The target is bacterial 6-carboxy-5,6,7,8-tetrahydropterin synthase.

Target sequence: MPGIYDICVQDHFAAAHSLRGYDGNCSNLHGHNWVIEAHIRCTKLNQLGMGIDFRDVKGVVKDVLSKLDHTNLNEVAEFGSINPTAENLAKFLYSELSRRLNTEFIKVQKIMVFESPGCGSSYQEI

Starting antibody Fv, numbered sequentially along each chain: VH: QITLKESGPTLVKPTQTLTLTCSFSGFSLTSPNEAVGWIRQPPGKALEWLALIRWNDNTLHTTSLKTRLTISKDTSKNQVVLTMTNMDPVDTATYYCARIVFSEPSFSSIFDIWGQGTTVTVSS VL: ELVLTQPPSVSAAPGQKVTISCSGSSSKLGRQGVSWYQQLPGTAPKLLIYDNNERPSGIPDRFSGSKSGTSATLGITGLQTGDEADYYCGTLKIQLGVGVFGGGTELTVL

Predicted starting complex, target first:
């Protein structure tokens, strides 16, 4: 049975959001230090024994997060008609990171988004 | 047999927009390991990578020209199109398109097959 | 920002050996595969070496490549007049969008 390698890269960004239509404090604009985890599945290793270099993954993650960092997420085009919840952020990042990172042997497996320590959501596709 | 061929205007005036088409055959740009890129070479000068587009429409551009470049594809026609705005005489060059593949043993990306190139002159 | 530096020119007599260096400006080159391209006068570039030292089918074994740290080397033995060309090192990672070529080296066979 062929082996599978999973790697994890963590990064963070700071951004504000509000939840449209929510009855409570989250309907007001407020900020978080968002933490994300990118879980990358590799089915082969290169000549150096790596599925993909952590530095390369971190560079891509940082570039994608730069679109969100120090922003109001409600004003980011992708969240114009949907609330920028941890769930929707996880799906957005999953899509963006998959577009950048995926090859025949490398696939984004899951993205986790934490709006605060201990409070996170994830997105994956089966 | 894999081939790529560049087409478009050979003379463009300053400030105009250049549109180049890469027509390719022998592959369909549907593999996660494939992309098509554009490279230019001013007369007597070095190669400069400009942009690439991947099978899934992910695009990447050289940082210095990012605001001037747009790259797109039409897989039904096996074509990739590069658009470059606000042309200047310093943009006079031979423009190449090339297939990019992901090497299985090392996971390196390489420009393995090149078109013949098309020379574009930017002059008043 | 990664910059690849090559000597502007090299020369050697027919039958001799020449090497062309490619020095990276950052440690990123140590983790990226280096390719070499031959551009004969008036023609498009052709892939000569990939993954530091691999030859595509049809490239004779007198062309070789190596990489150590942030430096790569193209070696050509048994020089022929038909080897007169410009030689470029390059590297690309499609996930990062870091595509860069060296400045090129003009090989003259005297």

Every structure here is computed, and every effect on binding is a prediction rather than a measurement.

## Round 1

Should heavy F107L with light K28N/R31Y/L96W bind worse than the starting design, our baseline? Yes, far worse, by prediction. In the baseline, heavy F107 lies against target K44, L45, N46, G51 and F105, and light R31 pairs with target D53. The variant has no reliable placement, so we cannot say what replaces them.

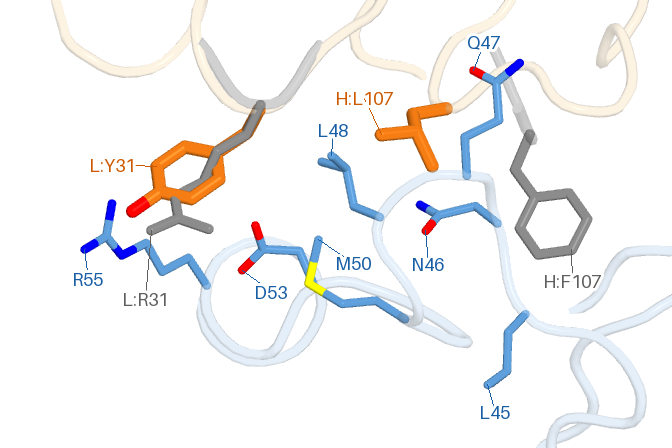
Heavy F107L and light R31Y are overlaid on the baseline pose near target N46 and D53, with old side chains gray, new ones orange and the target blue. These views use one predicted model apiece and draw its polar contacts as dashes; the text goes by what most predictions agree on, which may be fewer bonds.

## Round 2

Could heavy W55Y/N58L with light Q95F/G99A cost the binder some grip? No, the predicted grip tightens, and this becomes the baseline. Light F95 keeps glutamine's backbone hydrogen bond to target R100 and contact with L101, and adds I52 and T103. Heavy L58 still rests on target R99 and R100; the other edited residues make little or no contact. A ring covering nonpolar side chains plausibly helps, though no edit is isolated.

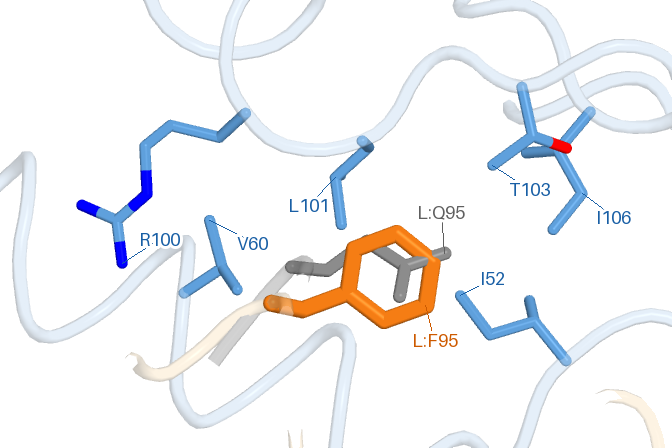
Light Q95F is shown among target I52, L101 and T103.

## Round 3

After heavy T30S/E34I/S108N, does the binder attach better? Yes, it is predicted to, and these edits carry forward. None of these positions touches the target steadily, before or after. Light K93 now leans on target D56, but the contacts do not really explain the gain.

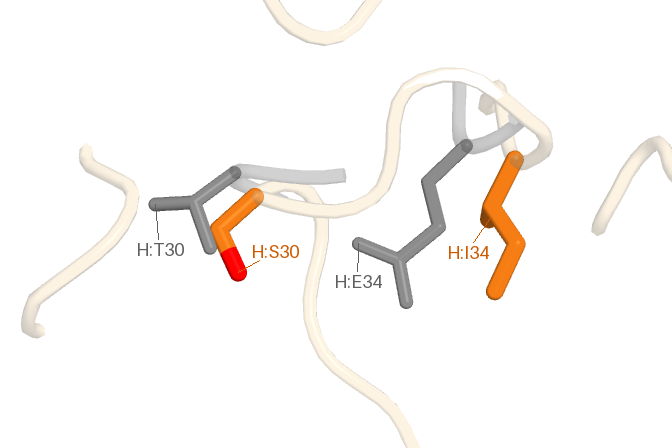
Heavy T30S/E34I is shown with no target residue near enough to draw.

## Round 4

Should we expect weaker binding from heavy F102Y/P105N with light R31D? Yes, it models worse than the baseline. Light D31 turns a like-charge encounter with target R55 into a salt bridge, and heavy Y102 still meets target T103. But heavy N105 leaves target Q47 to bond with N46, while heavy S106 and N33 lose hydrogen bonds, perhaps outweighing the charge match.

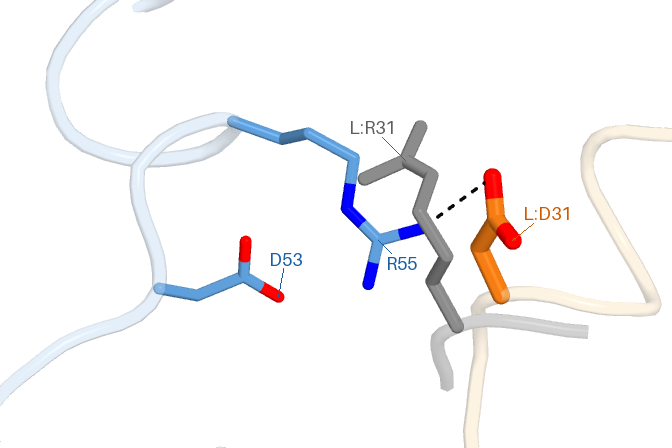
Light R31D appears beside target D53 and R55.

## Round 5

Could heavy R54A/D57R/S106D/F107T loosen the grip? Yes, the predicted grip loosens greatly, and no dependable pose emerges. Alanine cannot reproduce heavy R54's hydrogen bonds to the target backbone at R100 and N102, and threonine lacks heavy F107's broad ring. Either loss could matter.

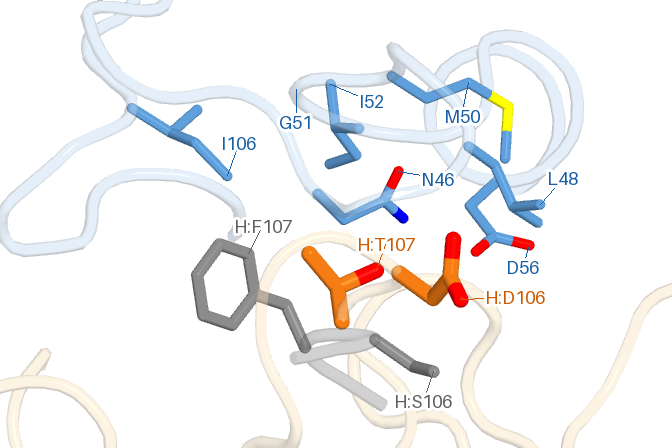
Heavy S106D/F107T is overlaid on the baseline pose near target N46, G51 and I52.

## Round 6

Does heavy P32S/N33S/F107V with light R31P improve attachment? No, modelled attachment is far poorer. Heavy V107 gives up the ring's contacts with target K44, L45 and N46, only grazing G51 and I106. Heavy S33 holds target E104's backbone but loses its side chain, and light P31 trades target R55 for L48. The shorter side chains may lack reach.

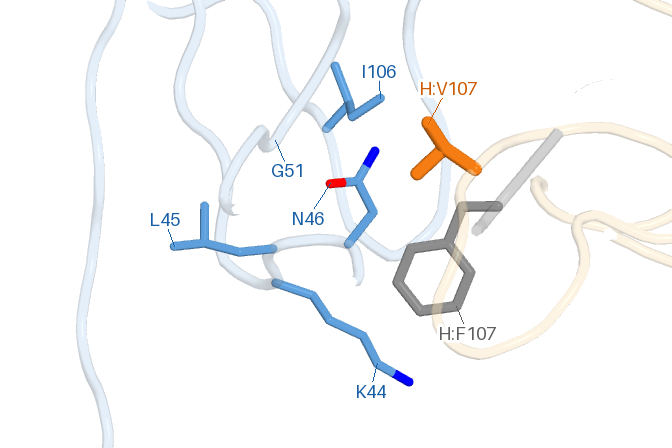
Heavy F107V is shown with target K44, L45 and N46.

## Round 7

Should heavy P105S with light G30E/F95Y bind worse than the baseline? Yes, the prediction is far worse. Light Y95 gains a hydrogen bond to target D56 but leaves T103. Heavy S105 bonds backbone to backbone with target Q47, heavy S106 loses its bond to target N46, and light E30 makes no steady contact. No single cause stands out.

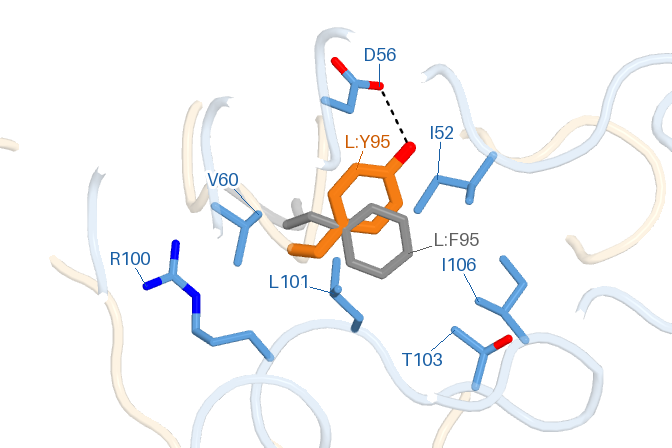
Light F95Y sits among target I52, D56 and L101.

## Round 8

Could heavy L58D/D112E with light R31Y/F95Y cost some grip? Yes, a great deal, by prediction. Heavy D58 gains a salt bridge to target R99 but stops resting on R100. Light Y31 stays against target R55, while light Y95 again leaves target T103. The new charge pair may not repay the lost packing.

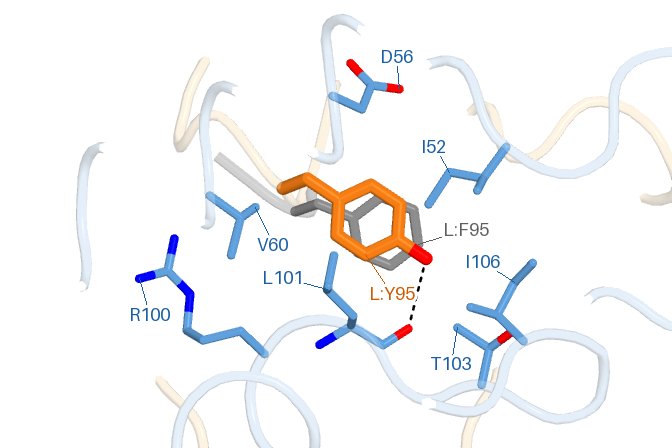
Light F95Y is drawn with target D56, V60 and L101.

## Round 9

After heavy S31N/L60F with light Q32Y/G33A, does the binder attach better? Yes, it is expected to, and this is our new baseline. Heavy L60 only brushes target R100, whereas F60 settles against it, as aromatic rings often do with arginine. The other edits make no steady contact, but could contribute through loop shape.

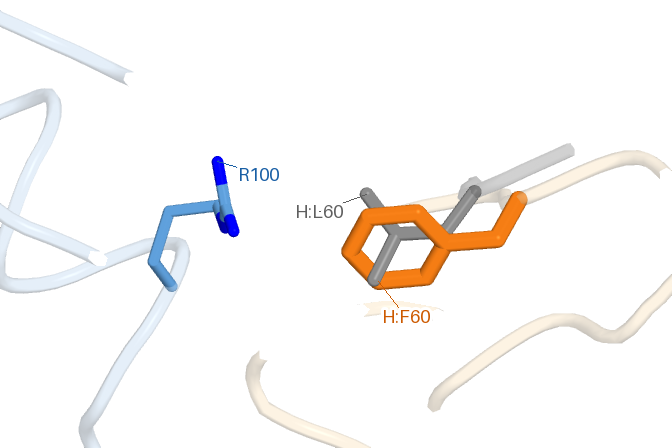
Heavy L60F appears beside target R100.

## Round 10

Should heavy Y55W/L58D with light G30E/F95T bind worse? Yes, it models far worse. Light T95 keeps the backbone bond to target R100 but loses the ring's contacts with I52, L101, T103 and I106. Heavy D58 forms salt bridges with target R99 and R100, which apparently cannot compensate.

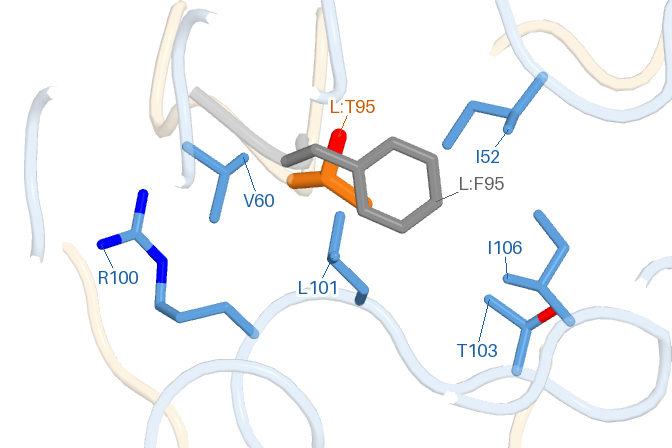
Light F95T is shown among target I52, L101 and I106.

## Round 11

Could heavy P32R/R54N/Y55L with light K93N weaken the grip? Yes, the computed grip weakens sharply. Without a trustworthy pose, we can only suspect that asparagine is too short for heavy R54's bonds to the target backbone. It also lacks the charge that pairs light K93 with target D56.

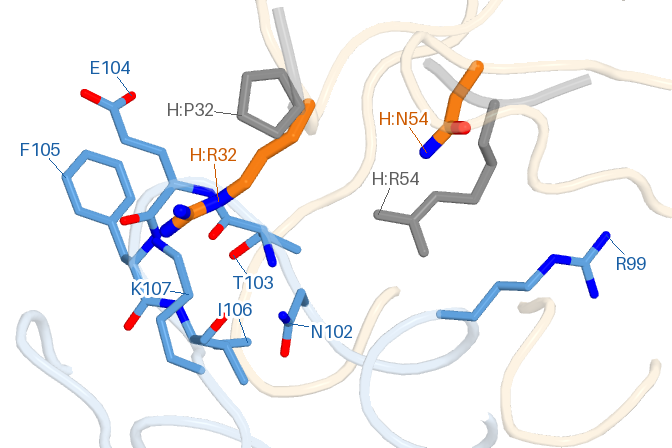
Heavy P32R/R54N is overlaid on the baseline pose near target N102, T103 and E104.

## Round 12

Does heavy P105D with light K28Y/R31Y/F95Y attach better? No, predicted attachment is about as before, and the baseline stays. Light Y31 replaces arginine's like-charge encounter with hydrogen bonds to target R55 and D56, but heavy E104 loses its salt bridge to target K44, perhaps an even trade. Heavy D105 keeps target Q47. Light Y95 retains target T103 this time, so tyrosine can be tolerated here.

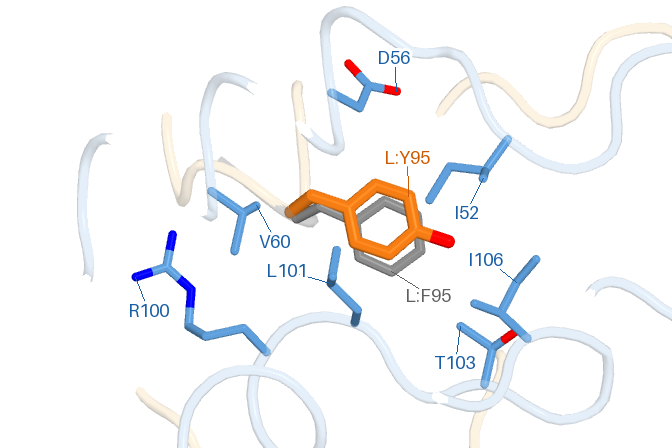
Light F95Y is shown with target D56, L101 and T103.

## Round 13

Should we expect heavy F102I/F107L with light K93V/F95E to bind worse? Yes, far worse, and the modelled pose shifts. Light V93 loses the salt bridge to target D56, light E95 retains only target T103, and heavy L107 only target N46. Glutamate's charge probably suits the nonpolar patch poorly.

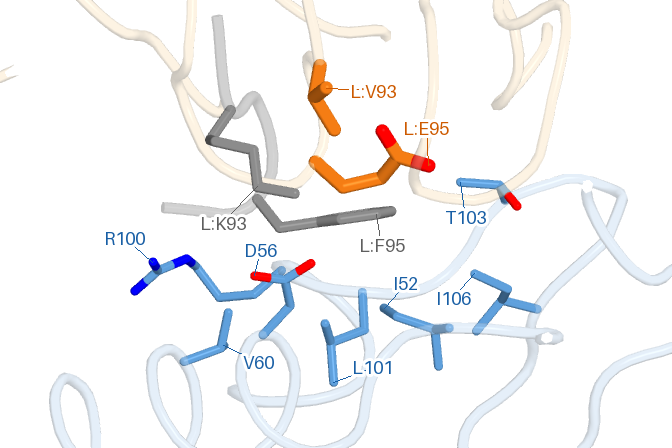
Light K93V/F95E appears near target D56, L101 and T103.

## Round 14

Could heavy P32E/P105D with light F95S/A99G cost the binder its grip? Yes, the predicted grip loosens greatly and the pose moves. Heavy E32 gains a salt bridge to target K107, but light S95 keeps only its backbone bond to target R100. Again, an added charge pair seems no substitute for the ring.

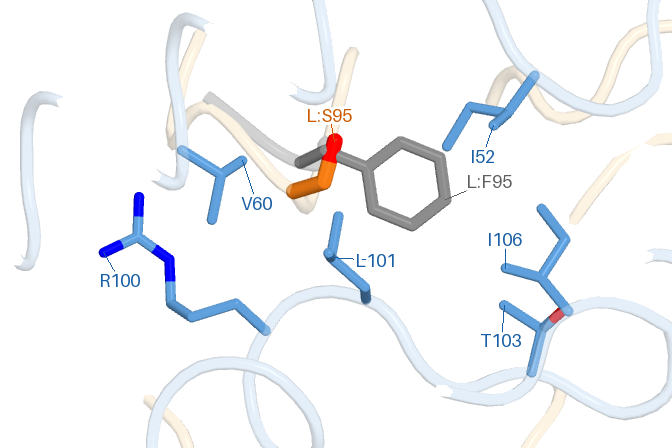
Light F95S is drawn among target I52, R100 and L101.

## Round 15

After heavy R54Q/F102W/S106T with light F95W, is attachment better? No, it is predicted to be far poorer, with no reliable placement. Tryptophan might crowd the patch that light F95 covers, or glutamine might miss heavy R54's bonds to the target backbone. We cannot separate these possibilities.

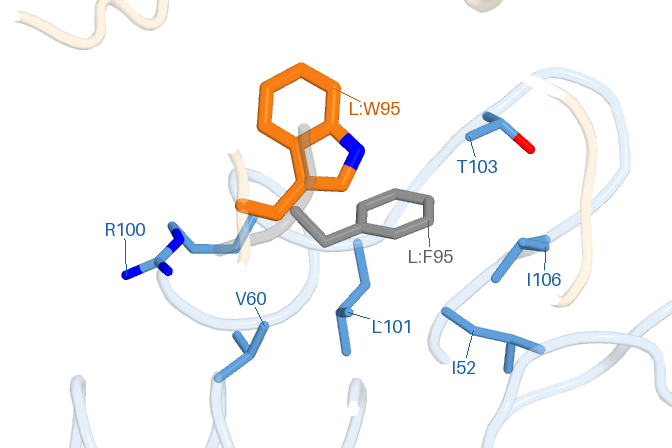
Light F95W is overlaid on the baseline pose near target I52, V60 and L101.

## Round 16

Should heavy L58E/F102L with light K93H/F95Q bind worse than the baseline? Yes, worse, by prediction. Light Q95 still holds target R100 and L101 but leaves I52, T103 and I106. Light H93 exchanges the salt bridge to target D56 for a hydrogen bond. Heavy E58 pairs with target R99, seemingly too little in return.

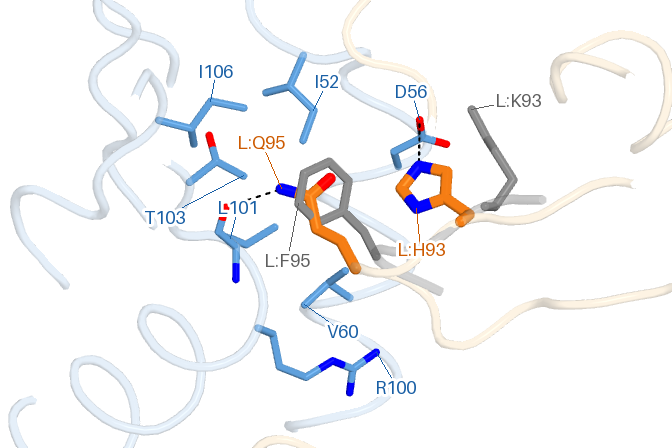
Light K93H/F95Q is shown with target D56, R100 and L101.

## Round 17

Could light R31D/K93G/L96Q loosen the grip? Yes, the expected loss is large, and the pose is uncertain. Glycine cannot supply light K93's salt bridge to target D56, and glutamine puts a polar group where light L96 lies on target G59. Both may contribute.

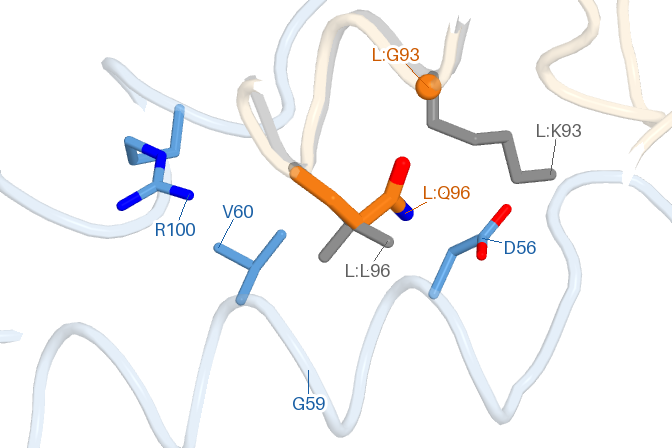
Light K93G/L96Q is overlaid on the baseline pose near target D56 and G59.

## What the target wants

The best design comes from round 9 and is predicted to bind far better than the start. It carries heavy T30S/S31N/E34I/W55Y/N58L/L60F/S108N and light Q32Y/G33A/Q95F/G99A.

Final sequence: VH: QITLKESGPTLVKPTQTLTLTCSFSGFSLSNPNIAVGWIRQPPGKALEWLALIRYNDLTFHTTSLKTRLTISKDTSKNQVVLTMTNMDPVDTATYYCARIVFSEPSFNSIFDIWGQGTTVTVSS VL: ELVLTQPPSVSAAPGQKVTISCSGSSSKLGRYAVSWYQQLPGTAPKLLIYDNNERPSGIPDRFSGSKSGTSATLGITGLQTGDEADYYCGTLKIFLGVAVFGGGTELTVL

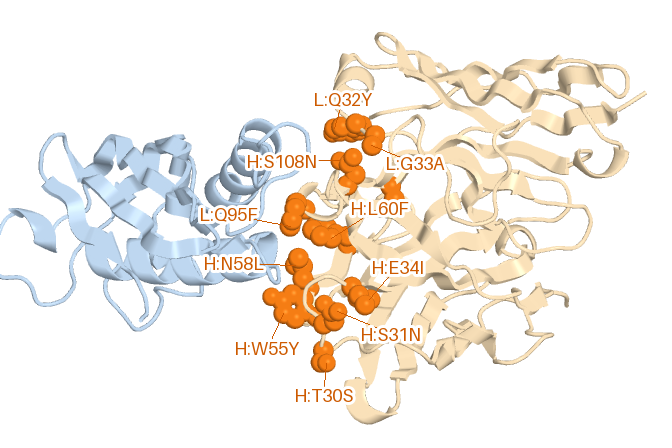
The final complex shows the target pale blue, the binder pale orange and the changed side chains as orange spheres.

Since edits always come in groups, each preference is an inference. The predictions favor phenylalanine at light 95 over target I52, L101, T103 and I106, at heavy 107 against target K44 to N46, and at heavy 60 against target R100. They favor leucine at heavy 58 along target R99 and R100, and at light 96 on target G59.

Among polar contacts, they favor heavy R54 bonding to the target backbone, light K93 pairing with target D56, and a loop that preserves heavy S106's backbone bond to target N46.

They disfavor giving up the rings at light 95 and heavy 107, or replacing heavy R54 or light K93. Acidic residues at heavy 58 or light 31 also deserve caution: they can form salt bridges with the target's arginines, yet every variant carrying one is predicted to bind worse.